This site on a (2Fe-2S)-binding protein from Enterobacterales poses a problem of mixed chemistry. Leucine, methionine and phenylalanine side chains offer a greasy surface, but charged groups and loop backbone lie among them. A binder, here a nanobody, has to cover the nonpolar parts without stranding polar groups away from water.

Target sequence: MICILRVEHMTEITINGKLFTFPTGTNLSDVIGEIDTIDYQCRQGQCGKCLVEVVKGSLGGASDREKSFLELMDLNPEKYRLLCQCCLKSESVVNSFGKY

Starting nanobody: QVQLQESGGGLVQAGESLRLSCAASGGTSSLLSMGWFRQAPGKEREFVASIVLISGLTYAMDFVKGRFTISRDNSKNTLYLQMNSLKPEDTAVYYCAANDYLSLLKDADEIEYWGQGTQVTVSS

This is the structural model for those sequences.
């Protein structure tokens, strides 16, 4: 997935209730280490630790690999995303799956 | 550190039922997949059933299909295994298993967290 970065514009994202601001088009894999309200490990869309429900916003298109992985787990790719595979395109709100 | 605590094991007669529970606690990360394995004396630990917690997708091995049902109680962080029509060959230590990543839990080598086990003994 290629994100188109627009360095002159900033976009807000709320992740588990905490506000973050990044340049529009930021590849969230590149900044996920700065997001202290989400778990991650692989940054490659292979483990699912960064799973979020998308409440609102545009996070870029999911690859066929991400879609197939989510569907294997019976998760709708239109509702759930792997945050590390997202581009921040518009003001967005996402929440992770809670503690078990 | 995630901790898994099993309960509900015991001694029963063939044809009877048991319900195993697994309480998850202490974790700082989200558990995304949970399941049950079992180990009979002298055998390798084998997969029984799993559930993807957010979607509710379940998967179970054919040897228990129709007899065992995996489920969860989201409000109490508890995983269940309902075991019906028990047979002597179901005798084993049953282990709760969990990953903080998405997995069907089919391979014991991929399991991040294990419980201590609960003994199930089925007499003829």
């Amino acid at each position: 997935m290629i994100c188109i970065l627009r360095v002159e514009h900033m976009t807000e994202i709320t992740i588990n209730g905490k506000l973050f601001t990044f340049p529009t088009g930021t590849n969230l894999s590149d900044v996920i280490g700065e997001i202290d309200t989400i778990d991650y490990q692989c940054r490659q869309g292979q483990c699912g630790k960064c799973l979020v429900e998308v409440v609102k916003g545009s996070l870029g298109g999911a690859s066929d690999r991400e879609k197939s992985f989510l569907e294997l787990m019976d998760l709708n790719p239109e509702k759930y995303r792997l945050l590390c595979q997202c581009c921040l395109k518009s003001e967005s709100v996402v929440n992770s799956f809670g503690k078990y | 550190q995630v901790q898994l605590q099993e309960s509900g094991g015991g001694l029963v007669q063939a044809g009877e039922s048991l319900r195993l529970s697994c309480a998850a606690s202490g974790g700082t990360s989200s558990l995304l997949s949970m399941g049950w394995f079992r180990q009979a004396p002298g055998k390798e630990r084998e997969f029984v059933a799993s559930i993807v917690l957010i979607s509710g997708l379940t998967y179970a091995m054919d040897f228990v299909k129709g007899r065992f049902t995996i489920s969860r109680d989201n409000s109490k962080n508890t995983l269940y295994l309902q075991m019906n029509s028990l047979k002597p060959e179901d005798t084993a230590v049953y282990y709760c298993a969990a990953n903080d990543y998405l997995s069907l839990l089919k391979d014991a080598d991929e399991i991040e967290y294990w419980g201590q086990g609960t003994q199930v003994t089925v007499s003829s």

Numbering runs sequentially along each chain rather than following an antibody scheme, and all mutations are in the binder. Every structure and change in binding described here is computed, with nothing measured at the bench.

At the start, binder CDR1 touches target F97, CDR2 spreads over target L51, M73, D74, L75, Y80 and F97, and CDR3 reaches from target C47, G48 and K49 across to L51, F69, M73 and L75. Each candidate is built on the best design so far and compared with it.

## Candidate 1

L32I+L53V+S103R greatly reduces predicted binding. Binder L32 and L53 originally lie against target F97, while binder S103 grazes target M73. The mutant has no reliable modelled placement, so we cannot separate the reshaped aliphatic side chains from the added charge.

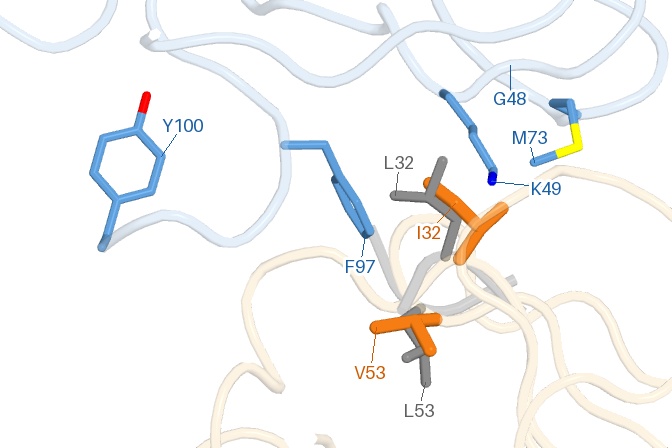
L32I and L53V near target F97 and M73, with old side chains gray, new ones orange and target residues blue. Here and below, any dashes link polar atoms that lie close in one sampled model; the discussion ignores those that don't recur across predictions.

## Candidate 2

With L32F+L102F+E112M, predicted binding falls sharply, and no dependable complex emerges. Binder L102 normally nestles among target G48, L51, F69, M73 and L75, with a backbone hydrogen bond to C47. A rigid ring may fit poorly there, though the other mutations could also be responsible.

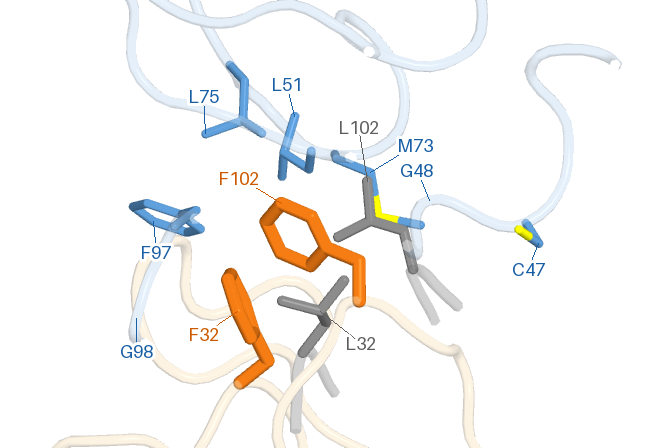
L102F and L32F with target C47, L51, M73, L75 and F97.

## Candidate 3

D100G+Y101F improves predicted binding. Glycine gives up the salt bridge to target K49, and binder E112 forms one instead. Phenylalanine keeps tyrosine's contact with target C47, and binder S29 gains contact with target G98. Shedding two polar groups may make this loop cheaper to bury, although neither mutation is tested alone. Both are carried forward.

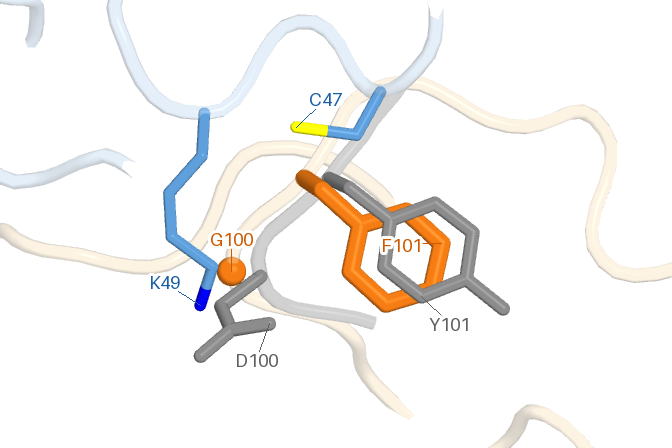
D100G and Y101F beside target C47 and K49.

## Candidate 4

Predicted binding is greatly reduced by L53I+S55A+E112R, which leaves the binder's position uncertain. Alanine lacks the hydroxyl that binder S55 offers to the backbone of target M73, and arginine puts a positive charge on the former partner of target K49. Either could hurt, as could reshaping the contact with target F97.

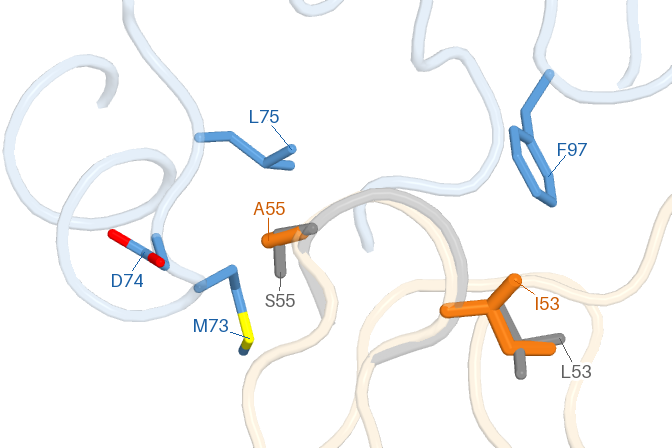
S55A and L53I, overlaid on the earlier design's pose, with target M73, D74, L75 and F97.

## Candidate 5

V52E alone sharply reduces predicted binding, and no convincing pose remains. The valine rests against target M73. Glutamate probably fails because a carboxylate is costly to bury against a methionine, which offers no compensating charge.

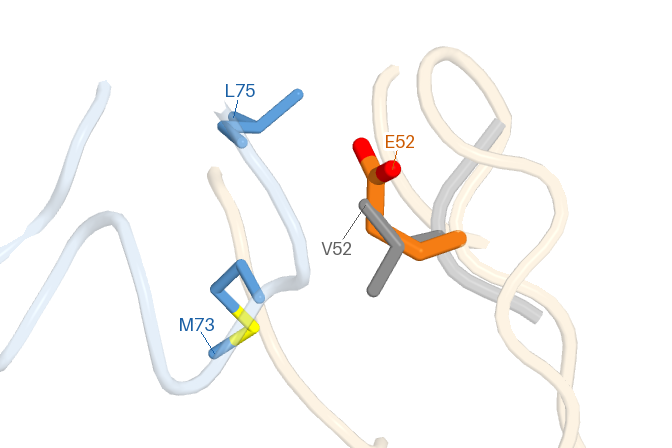
V52E beside target M73 and L75.

## Candidate 6

For S29I+L102H+S103W, predicted binding is much reduced. The mutations alter the contact with target G98, put a polar ring in the hydrophobic cluster around binder position 102, and add bulk near target M73. With no trustworthy structure, the cause stays open.

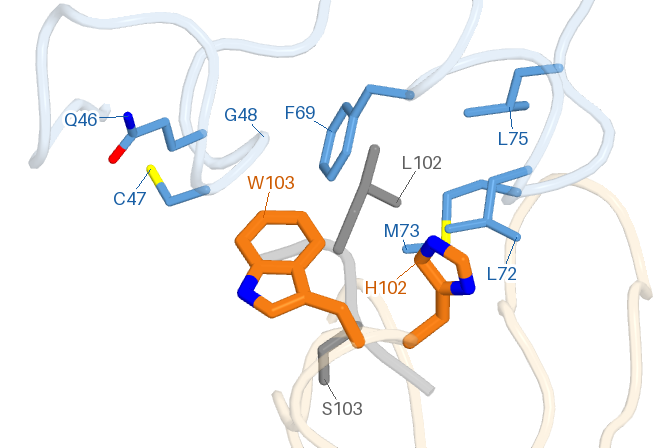
L102H and S103W, overlaid on the earlier design's pose, with target C47, F69, M73 and L75.

## Candidate 7

L53T improves predicted binding. The leucine touches target F97, whereas threonine has no persistent partner. Binder S29 also loses target G98, and binder I54 loses target L51. These losses do not explain the gain, but they show that more contact is not always better. T53 is kept.

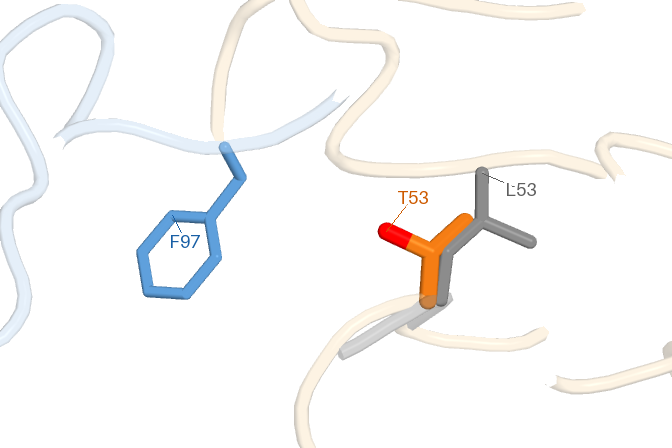
L53T near target F97.

## Candidate 8

L57A+A108V+E112D brings a large reduction in predicted binding. Alanine hardly reaches target M73 and D74, which binder L57 covers, and the shorter aspartate loses the salt bridge to target K49. Position 108 stays clear of the target either way. Shortening the two contacting side chains is the likely cost, in unknown shares.

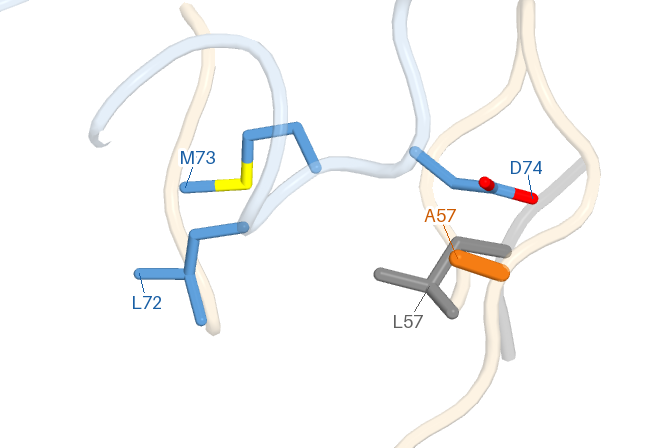
L57A with target L72, M73 and D74.

## Candidate 9

S30L+L31F+E112Y leaves predicted binding essentially unchanged. Position 30 loses its contact and hydrogen bond with target F97, and the salt bridge to target K49 disappears. In exchange, the backbones of binder L30 and F31 hydrogen-bond to target Y100, F31 leans on that tyrosine, and binder S29 engages target G98, K99 and Y100. Gains and losses may cancel, and the mutations are not kept.

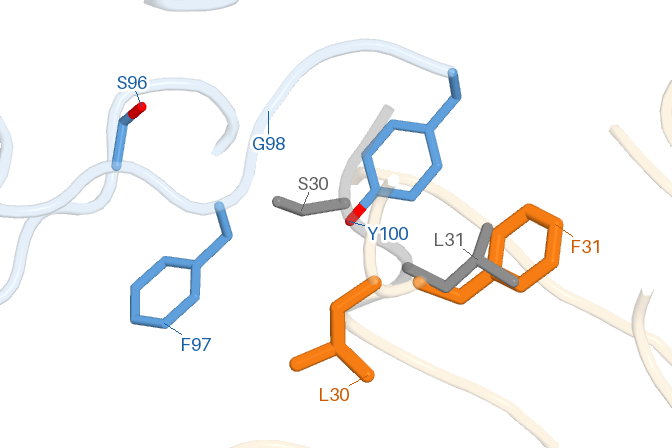
S30L and L31F beside target F97, G98 and Y100.

## Candidate 10

Predicted binding drops steeply with I54L+L102D, and the complex cannot be modelled with confidence. Binder I54 normally fits against target L75, Y80 and F97. Leucine changes that shape, while aspartate brings charge into the greasy surroundings of position 102, chemically the more suspect change.

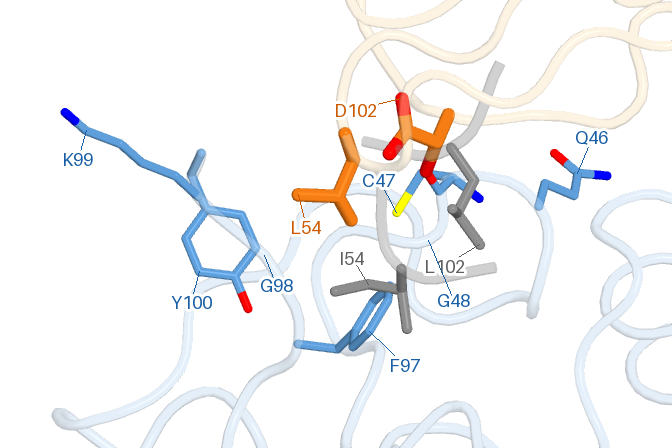
L102D and I54L with target C47, G48 and F97.

## Candidate 11

G100R reduces predicted binding. Where glycine only brushes target K49, arginine forms a salt bridge with target D39, and binder L104 gains contact with target M73. However, binder L102 loses its backbone hydrogen bond to target C47 and its contact with G48. The new ion pair apparently comes at the price of a well-seated CDR3.

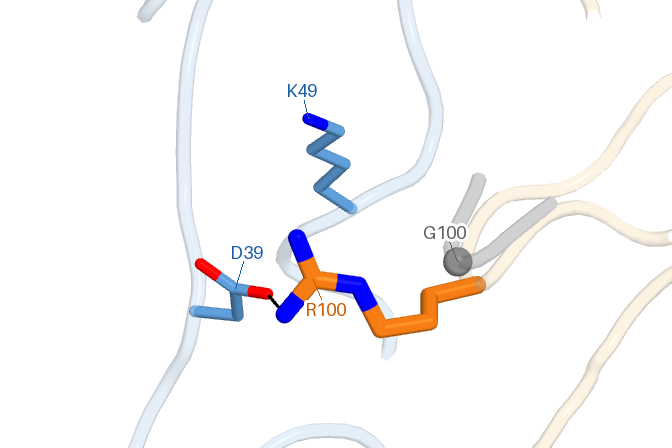
G100R with target D39 and K49.

## Candidate 12

With S30T+S103T+K106M, predicted binding is improved. Binder T30 retains serine's contact and hydrogen bond with target F97 and adds a hydrogen bond to the backbone of target G98. Position 103 still only skims target M73, and 106 has no steady partner. The extra bond is a plausible explanation, though it is not isolated. All three mutations are carried forward.

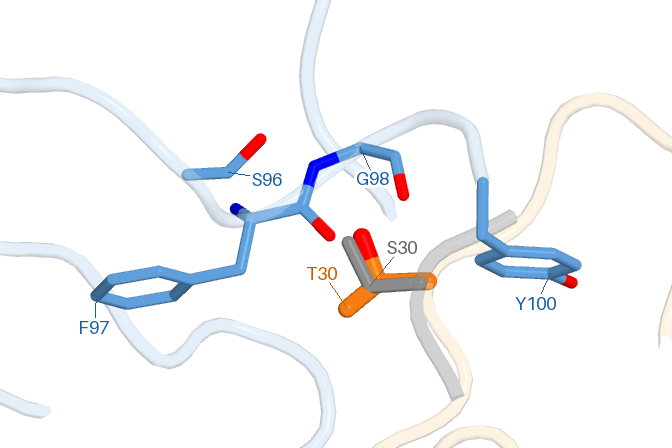
S30T beside target S96, F97, G98 and Y100.

## Candidate 13

S55R+F101W greatly reduces predicted binding. Arginine trades serine's hydrogen bond to the backbone of target M73 for a backbone hydrogen bond and a salt bridge with target D74. Tryptophan keeps target C47 but loses K49, which binder F101 touches by this stage. Binder T30 gains contact with target G98. The contacts look respectable and do not clearly explain so large a loss.

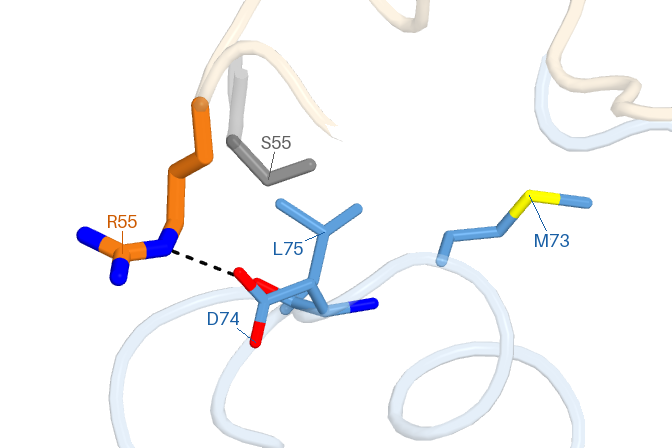
S55R with target M73, D74 and L75.

## Candidate 14

After S55K+L102I, predicted binding is far lower and no credible pose is found. Lysine replaces the small hydroxyl at target M73 with a long, charged chain, and isoleucine moves the branch point of a central hydrophobic side chain. This candidate alone cannot distinguish their effects.

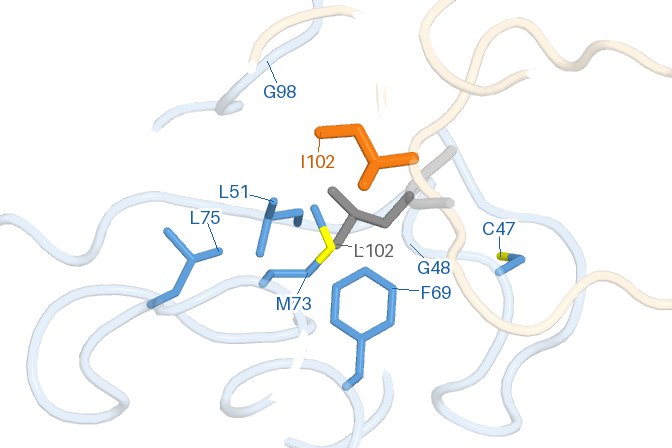
L102I among target C47, L51, F69, M73 and L75.

## Candidate 15

L102I by itself reduces predicted binding. Isoleucine keeps the backbone bond to target C47 and contacts with G48, F69 and M73, but no longer reaches L51 or L75. Binder L32 also loses the contact it has by now with target L51. Shape evidently matters even at equal size, and the milder loss suggests that S55K adds damage in candidate 14.

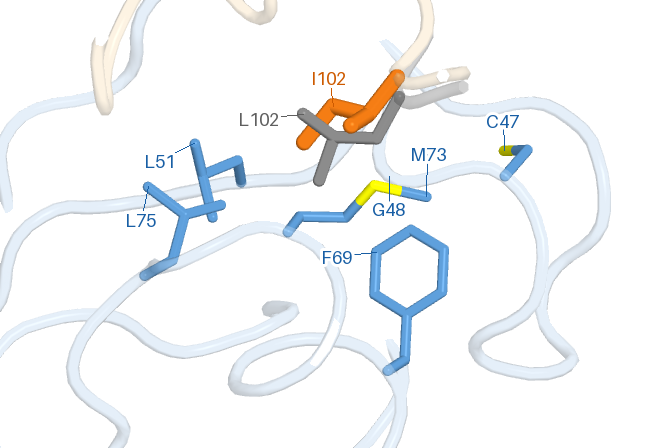
L102I with target G48, L51, F69, M73 and L75.

## Candidate 16

S55R+F101D+T103M reduces predicted binding severely, leaving no reliable placement. Binder position 55 again loses its hydroxyl, aspartate removes the ring lying against target C47 and K49, and methionine adds length near target M73. Any attraction between the aspartate and target K49 is seemingly insufficient.

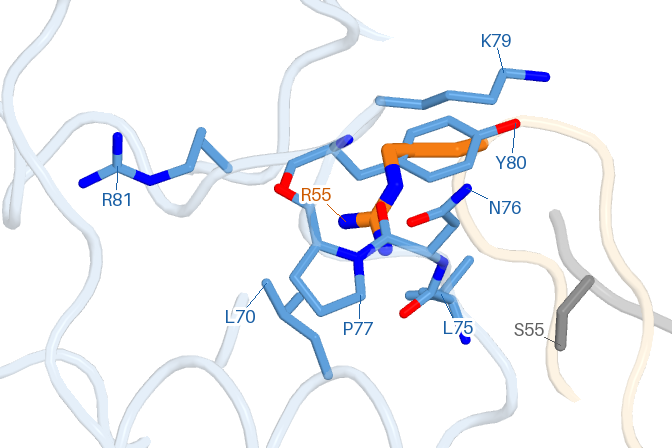
S55R, overlaid on the earlier design's pose, with target L75, N76, K79 and Y80.

## Candidate 17

T30W leaves predicted binding about the same. Threonine's packing on target F97 and its bond to G98 vanish, while tryptophan makes a backbone-to-backbone hydrogen bond with F97. The position appears tolerant, which cautions against crediting T30 alone in candidate 12. Threonine stays.

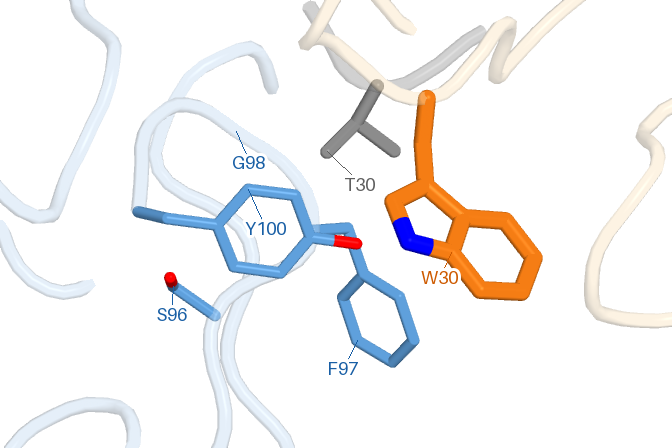
T30W beside target F97, G98 and Y100.

## What the target wants

The best design is candidate 12, carrying S30T+L53T+D100G+Y101F+S103T+K106M. Its predicted binding is greatly improved over the start, with moderate confidence in the modelled interface.

Final sequence: QVQLQESGGGLVQAGESLRLSCAASGGTSTLLSMGWFRQAPGKEREFVASIVTISGLTYAMDFVKGRFTISRDNSKNTLYLQMNSLKPEDTAVYYCAANGFLTLLMDADEIEYWGQGTQVTVSS

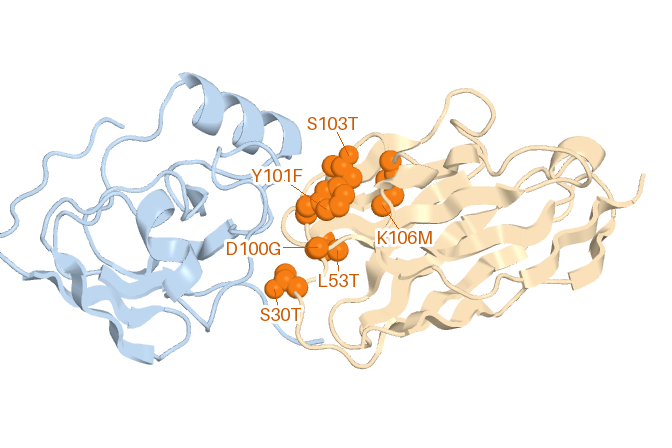
The final complex, with the target pale blue, the binder pale orange and side chains that differ from the start as orange spheres.

The predictions favor a closely fitted hydrophobic core. Binder position 102 prefers leucine, which spans target L51, F69, M73 and L75 while its backbone bonds to C47. Position 52 favors nonpolar valine over glutamate against target M73. Binder I54, L57 and F101 extend the nonpolar coverage, although the evidence for them comes from combined mutations.

Around this core, the predictions favor small residues: glycine at binder position 100, threonine at 53, and serine at 55 to meet the backbone of target M73. Binder T30 suits the backbone of target F97 and G98, but is replaceable. Binder E112 pairs with target K49, though its loss can apparently be offset.

The changes to avoid are charge in the hydrophobic core, reshaping of binder L102, and long basic side chains at binder positions 55 and 100. In these models, a new salt bridge at the rim does not pay when existing hydrogen bonds to the target backbone are lost.